Mutating a minibinder against a sigma-24 subunit

Target, an ECF subfamily RNA polymerase sigma-24 subunit from Verrucomicrobiota, possibly a single domain: MQTALFPSSTLAEFYRFALLLTGNAKSAEEVMAETLTEVESQLSQFRNATSRQAWLATHIRERCLENNKSLPPTAPRLLRDDTDSGTSPEVLQIEAFLLAQRFHTLPEPERSALALFYLDLFKAEEIAEILKMDMHALSDTLGAARDLLRKALQAMRPETNQTS

Starting binder, 79 residues: MEEESDPEFFPEFLERFFEFIRREYGEEAVREYREALEDIARRHPGLDEEDVYFLFILHLFRRHPRVFREFLRDWARGR

This is the structural model for those sequences.
Amino acid sequence: MQTALFPSSTLAEFYRFALLLTGNAKSAEEVMAETLTEVESQLSQFRNATSRQAWLATHIRERCLENNKSLPPTAPRLLRDDTDSGTSPEVLQIEAFLLAQRFHTLPEPERSALALFYLDLFKAEEIAEILKMDMHALSDTLGAARDLLRKALQAMRPETNQTS
Amino acid sequence: MEEESDPEFFPEFLERFFEFIRREYGEEAVREYREALEDIARRHPGLDEEDVYFLFILHLFRRHPRVFREFLRDWARGR
């Protein structure tokens, strides 16, 4: 049951966050249910919606990381919003590579940072607070994630030409 | 094995994306995607240009996954 604390679109994004971090729909659902129950019991602590959303992101992440000690993340299936019957195997491989294969191998904090930016709910400063790091460390973390994406994209091309 | 840094990669990658959009979807679509890129920059004024480009790629993947998959297929072919 969704709480009345958040718009339903926001709850869907937090579910996607949990799904990205755990790679498992059952685990994501359990994390969401437990965290939403906890946020209801602590309503008097929040000053505004932003602090509630940041609190939720922090605690979802913590539960996901704990879950992952027992159930290592697997490749999530996130892209079912508009179904493409007839999607070619090459497109599926690229999608699986970028979202599933590489994402679940990212170390912390890069994995969480990428997932939080993917949600597009938070400014960079808020993401730094959620991850308990300063902006310099966040920039370094984002750069590391960016480098991994660059390498993954380069690996998809048979020839990355810099002609001599 | 240590890859030389490639500061041109994301600018060039995105230029190919915009050329793909122009070719397949026309100039108005290019303008719309450029506006989205600029909106990301405005929402994250503390991030440098490479980080903004990276966030734009995440935006494409999240908000325009079919279009972005079409581009990646074209791009992966080495065209």

The site is largely helical. The target offers nonpolar side chains, including Leu114, Phe117, Leu142, Leu149 and Leu153, alongside charged ones such as Glu13, Asp120, Arg146 and Arg150. The starting binder meets them mainly with its first and third helices. All structures and binding effects here come from computation, and none has been measured. Mutations always refer to the binder.

The first variant carries Arg22Glu, Glu50Val and Phe61Ile. Relative to the starting design, it probably binds about the same, according to the prediction. Position 22 has no steady target contact either way. In helix 3, Val50 still rests against target Arg146 but gives up the glutamate's salt bridge, while Ile61, like the phenylalanine before it, only grazes the target. That salt bridge appears dispensable, though small gains elsewhere may offset its loss. The starting design stays.

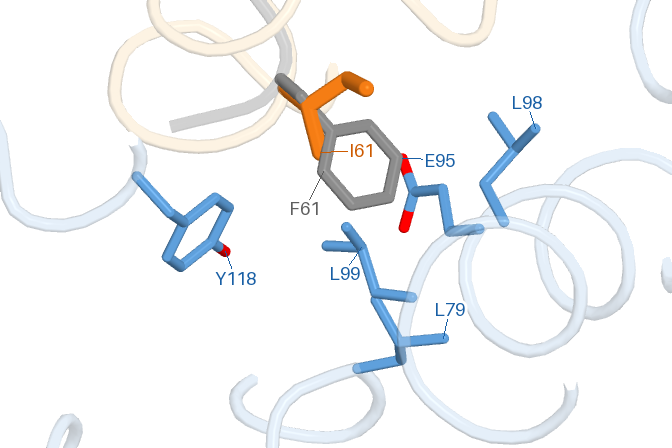
Phe61Ile near target Leu99 and Tyr118, with the old side chain in gray, the new one in orange and target residues in blue. Each close-up shows one of several predicted models, with close polar atoms joined by dashes; the discussion ignores those that don't recur across predictions.

Predicted binding under Leu47Trp, Phe54Lys and Leu72Ala is severely impaired, and no reliable pose emerges. Phe54, in helix 3, had been nestled among target Leu114, Leu142, Ala145, Arg146 and Leu149. A lysine would put a positive charge in largely oily surroundings beside an arginine, which makes it a likely culprit. However, the variant also enlarges loop residue Leu47, next to target Ala124 and Leu142, and shortens helix 4's Leu72, next to target Met156.

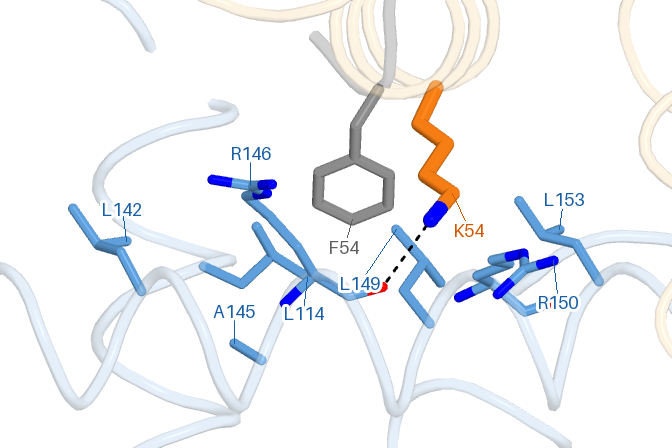
Phe54Lys among target Leu114, Leu142, Ala145, Arg146 and Leu149.

Glu50Val, Phe61Ile and Trp75Pro may render the binder more potent than the starting design, as computed. The pose shifts. Ile61 now packs against target Leu99 and Tyr118, binder Leu58 also reaches that tyrosine, and binder Ile57 and Phe68 settle onto target Leu153. Val50 again lies on target Arg146. Loop residue Trp75 had contacted target Leu153 and Arg157, whereas Pro75 only brushes target Glu159. Removing the bulky ring may let the helices seat more closely, but the first variant also differed at position 22, so the proline's role is not isolated. All three mutations are carried forward.

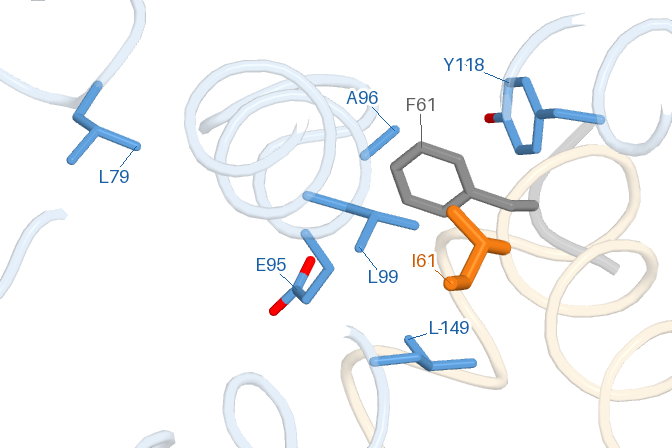
Phe61Ile beside target Glu95, Leu99, Tyr118 and Leu149.

The combination of Phe13Trp, Ile57Trp and Arg73Thr seems to diminish predicted affinity sharply against this new best design. In helix 1, Trp13 loses the phenylalanine's contact with target Leu153. Trp57 still touches target Leu149 and Leu153, but binder Phe54 comes away from target Ala145. Thr73 gives up only glancing contacts. Two large indole rings may be more than this closely packed face can hold.

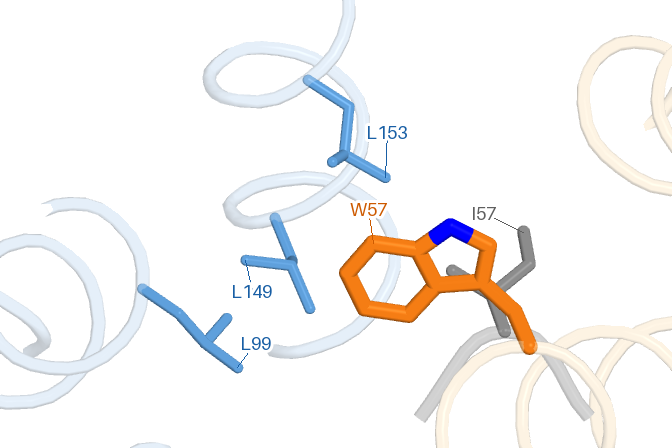
Ile57Trp near target Leu99, Leu149 and Leu153.

The Glu4Asp, Phe9Val and Val50Leu variant is built from the best design so far. It is predicted to be by far the weaker binder, with no dependable placement on the target. Phe9, in helix 1, had spanned target Arg150, Leu153 and Gln154, a stretch that valine is probably too short to cover. Glu4 had bonded to target Arg150 through its backbone, which aspartate could also do, and Val50 had leaned on target Arg146. Losing the ring is a plausible cause, though untested alone.

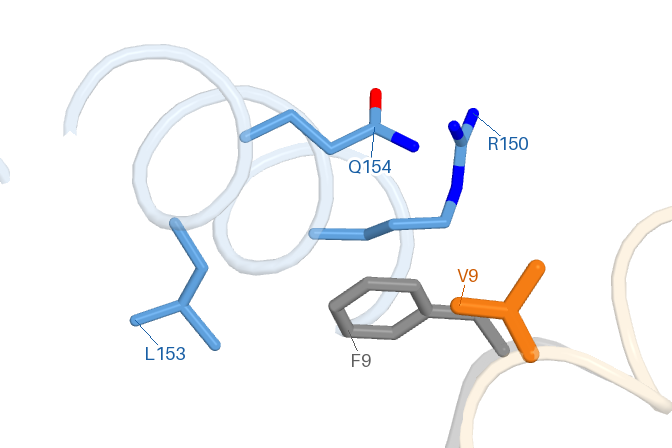
Phe9Val facing target Arg150, Leu153 and Gln154.

Provided Glu4Lys, Asp51Glu and Arg77Leu are present, the binder's hold on the target is expected to loosen. Lys4 retains the backbone hydrogen bond but brings a positive charge toward target Arg150. In helix 3, Glu51 keeps the salt bridge to target Arg146 and hydrogen bonds to target Ser139, yet lacks the aspartate's packing against target Leu142 and Arg146. Near the C-terminus, Leu77 trades a hydrogen bond to the backbone of target Met156 for contact with target Arg157. New salt bridges from binder Asp6 apparently do not compensate.

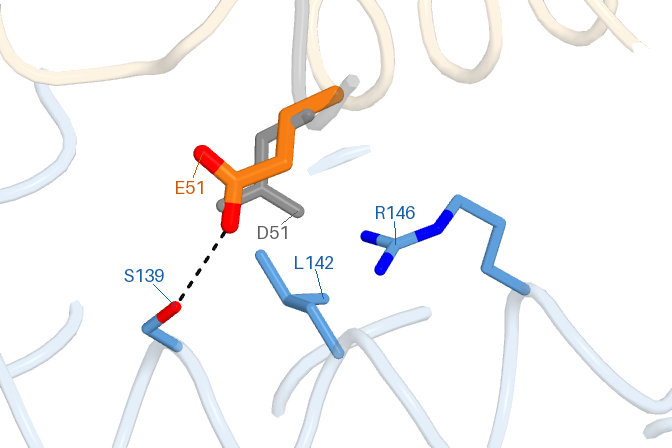
Asp51Glu with target Ser139, Leu142 and Arg146.

Relative to the best design so far, a variant with Ser5Pro, Val50Ile and Ile57Lys probably binds far worse, and the model cannot place it with confidence. Ile57 had sat against target Leu149 and Leu153, where a lysine's charge would find no partner. That seems a greater disturbance than adding a methyl group beside target Arg146 or stiffening a loop that hardly meets the target.

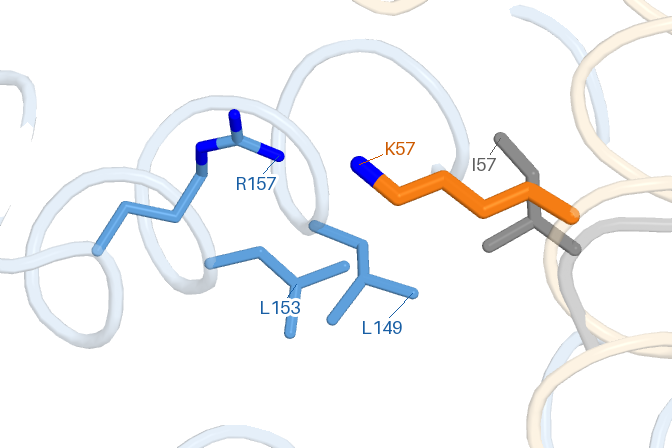
Ile57Lys near target Leu149, Leu153 and Arg157.

Under Ser5Lys, Asp6Asn and Arg62Tyr, modelled binding is strongly impaired. Arg62, in helix 3, had formed a salt bridge with target Glu13 while lying against target Tyr118. Tyr62 keeps the latter contact, adds target Leu20 and ends the repulsion from target Arg16, but it cannot pair with the glutamate. The two loop mutations involve only marginal contacts, although both make the binder more positive near target Arg150. Either electrostatic change could contribute.

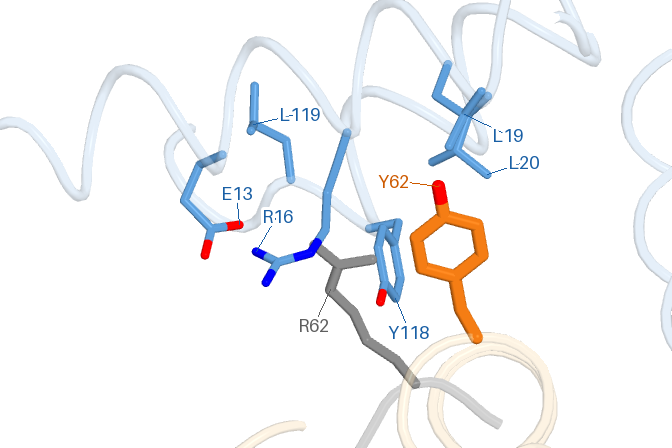
Arg62Tyr among target Glu13, Arg16, Leu20 and Tyr118.

Ile57Glu, Leu58Met and Arg73Val may render the binder much less potent in the prediction, which yields no trustworthy pose. Glu57 would press a carboxylate against target Leu149 and Leu153, and burying it means shedding tightly held water. Charges of both signs at this position have now accompanied large losses. Met58 also replaces a branched side chain fitted to target Leu114, Phe117 and Tyr118 with a more flexible one. Arg73 had been peripheral.

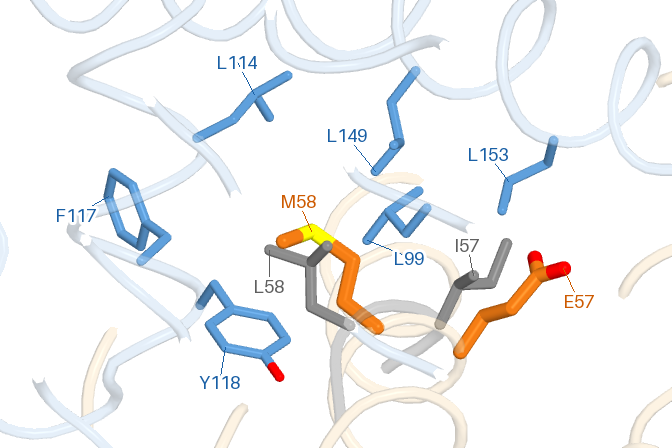
Leu58Met and Ile57Glu facing target Leu114, Phe117, Tyr118, Leu149 and Leu153.

Together, Ser5His, Leu58Ala and Asp74Thr seem to diminish computed affinity greatly, again without a settled pose. Ser5 and Asp74 are loop residues that scarcely reach the target, so suspicion falls on position 58. Alanine suits a helix but would leave a gap against target Leu114, Phe117 and Tyr118.

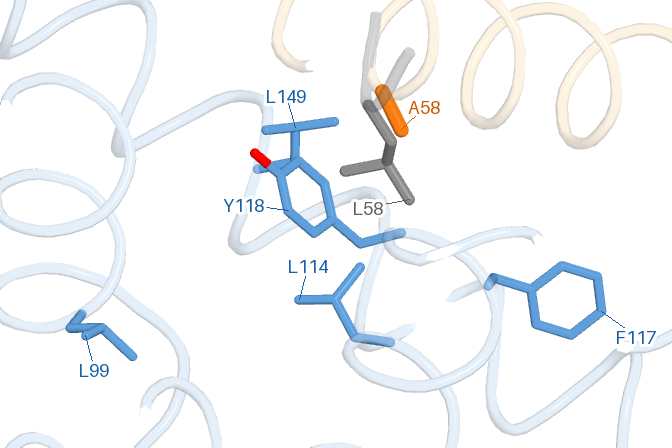
Leu58Ala opposite target Leu99, Leu114, Phe117 and Tyr118.

The His59Arg, Pro65Arg and Arg73Leu variant also comes from the best design so far. Toward the target, it is predicted to be the stronger binder. Pro65, in helix 4, had made no steady contact, whereas Arg65 forms salt bridges with target Asp84 and Glu95, despite the nearby positive charge of target Arg16. Binder Leu58 also gains contact with target Leu99. Neither Arg59 nor Leu73 steadily touches the target, so the new charge pairing is the most apparent explanation, though indirect effects remain possible. All three mutations are carried forward.

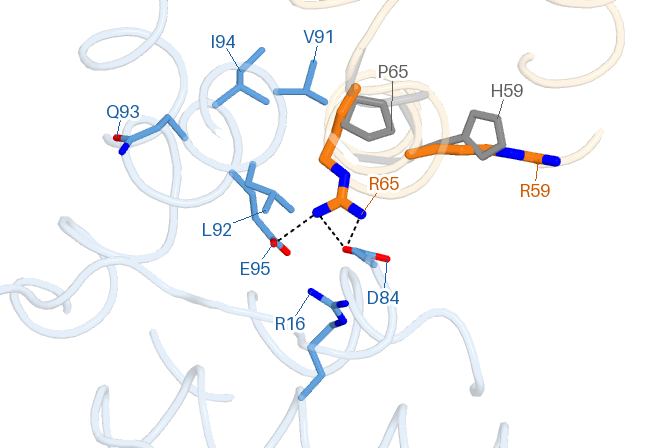
Pro65Arg and His59Arg, with target Arg16, Asp84 and Glu95.

With Phe54Trp, Arg63Lys and Arg65Asn present, the binder's modelled hold loosens greatly compared with this updated design. Asn65 touches target Val91 but forms neither salt bridge. Trp54 reaches target Leu142 and loses target Ala145, while binder Leu58 and Ile61 both lift off target Leu99, as though the larger ring props helix 3 away. Lys63 loses only a faint contact with target Asp120. Packing and charge pairing suffer together, so their shares cannot be separated.

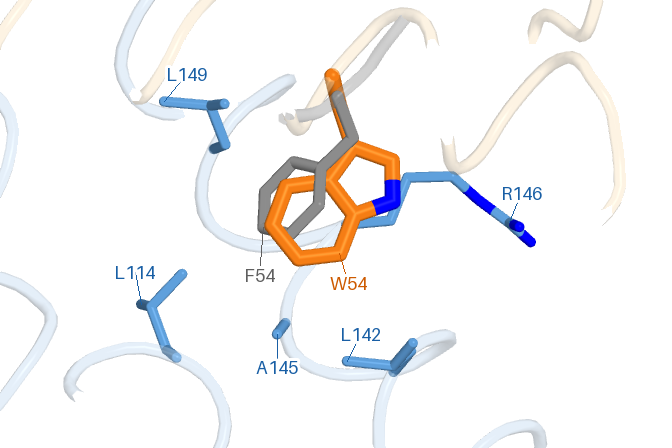
Phe54Trp among target Leu114, Leu142, Ala145, Arg146 and Leu149.

Relative to the best design so far, the Phe10Glu, Leu55Ile and Arg77Leu variant is expected to bind far worse. Phe10, in helix 1, had lain against target Arg146 and Arg150. Glutamate might seem a natural partner for them, yet Glu10 makes no steady contact. The pose shifts, and binder Phe9 and Phe13 both leave target Leu153. Ile55 maintains the contact with target Phe117, while Leu77 again forfeits the hydrogen bond to target Met156. The arginines seem to serve here as a packing surface for an aromatic ring.

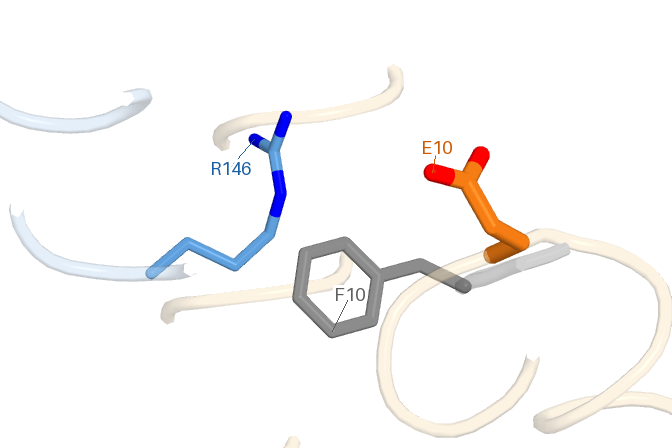
Phe10Glu near target Arg146, with the old binder laid onto the new pose.

Computed binding under Asp6Gln, His44Asp and Phe68Met is heavily impaired, leaving the pose uncertain. Loop residue His44 had nestled against target Lys123 and Ala124 and hydrogen bonded to the alanine's backbone, a fit that aspartate may not reproduce. Phe68, in helix 4, had joined target Ile94, Leu98 and Leu153, and methionine lacks its broad, rigid face. Either loss could matter more than that of Asp6, which barely met the target.

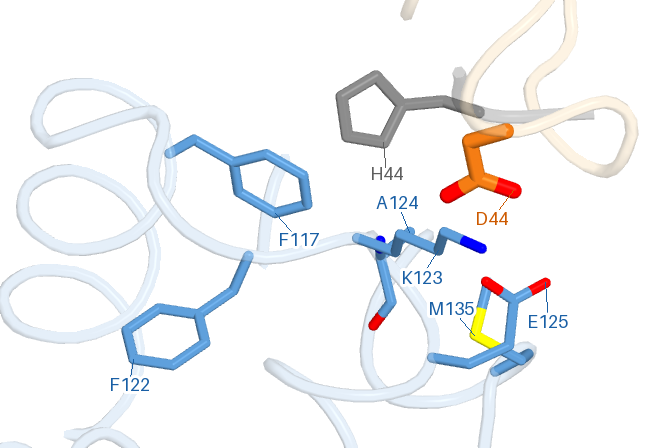
His44Asp near target Phe122, Lys123 and Ala124, with the variant laid onto the earlier design's pose.

Val50Glu, Ile61Met and Arg65Pro may render the binder less potent than the best design so far, as modelled. Glu50 restores the salt bridge to target Arg146, but Pro65 abandons those to target Asp84 and Glu95. Met61 keeps target Leu99 and reaches target Leu149 while losing target Glu95, Leu98 and Tyr118. Binder Leu58 and Arg69 also lose packing. The recovered salt bridge evidently does not make up for these changes.

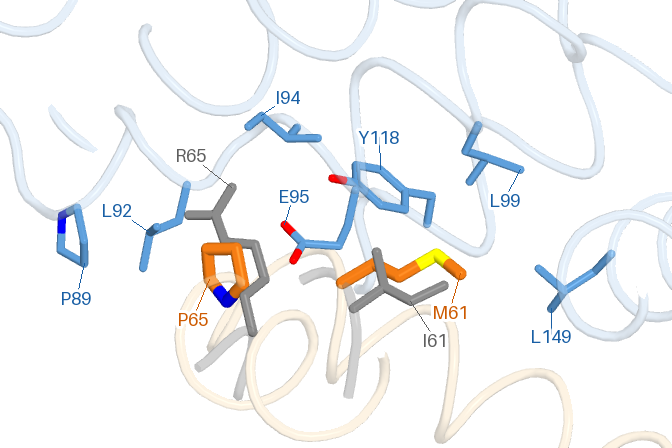
Ile61Met and Arg65Pro near target Ile94, Glu95, Leu99, Tyr118 and Leu149.

The best design overall carries Glu50Val, His59Arg, Phe61Ile, Pro65Arg, Arg73Leu and Trp75Pro. It is predicted to bind better than the starting design, with a confidently modelled interface.

Final binder: MEEESDPEFFPEFLERFFEFIRREYGEEAVREYREALEDIARRHPGLDEVDVYFLFILRLIRRHRRVFREFLLDPARGR

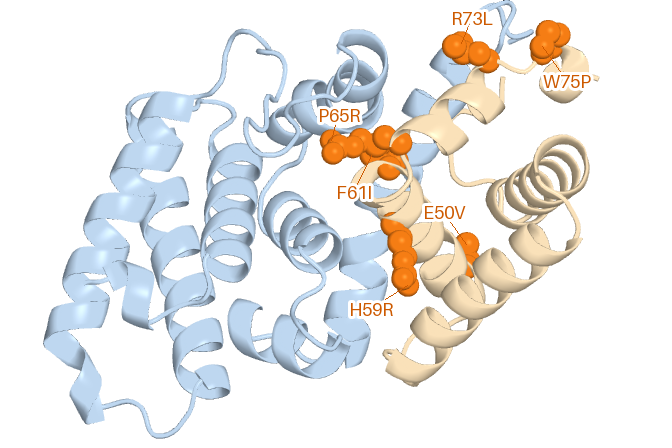
The whole final complex, with the target in pale blue, the binder in pale orange and side chains that differ from the start as orange spheres.

For this target, the predictions favor a closely fitted nonpolar face on binder helix 3. Phe54, Ile57, Leu58 and Ile61 cover the surface formed by target Leu99, Leu114, Phe117, Tyr118, Leu149 and Leu153. Phenylalanines at binder positions 9, 10, 13 and 68 extend that packing over target Leu153 and the neighboring arginines.

Around this core, the favored design pairs binder Arg62 with target Glu13, binder Arg65 with target Asp84 and Glu95, and binder Asp51 with target Arg146. Binder His44 and Arg77 hydrogen bond to the target backbone, while position 50 does not appear to need a charge.

The predictions disfavor charges at binder positions 10, 54 and 57, tryptophan at 13, 54 and 57, smaller side chains at 9 and 58, and loss of arginine at 62 or 65. Because the mutations came in groups, these preferences for individual positions remain inferences.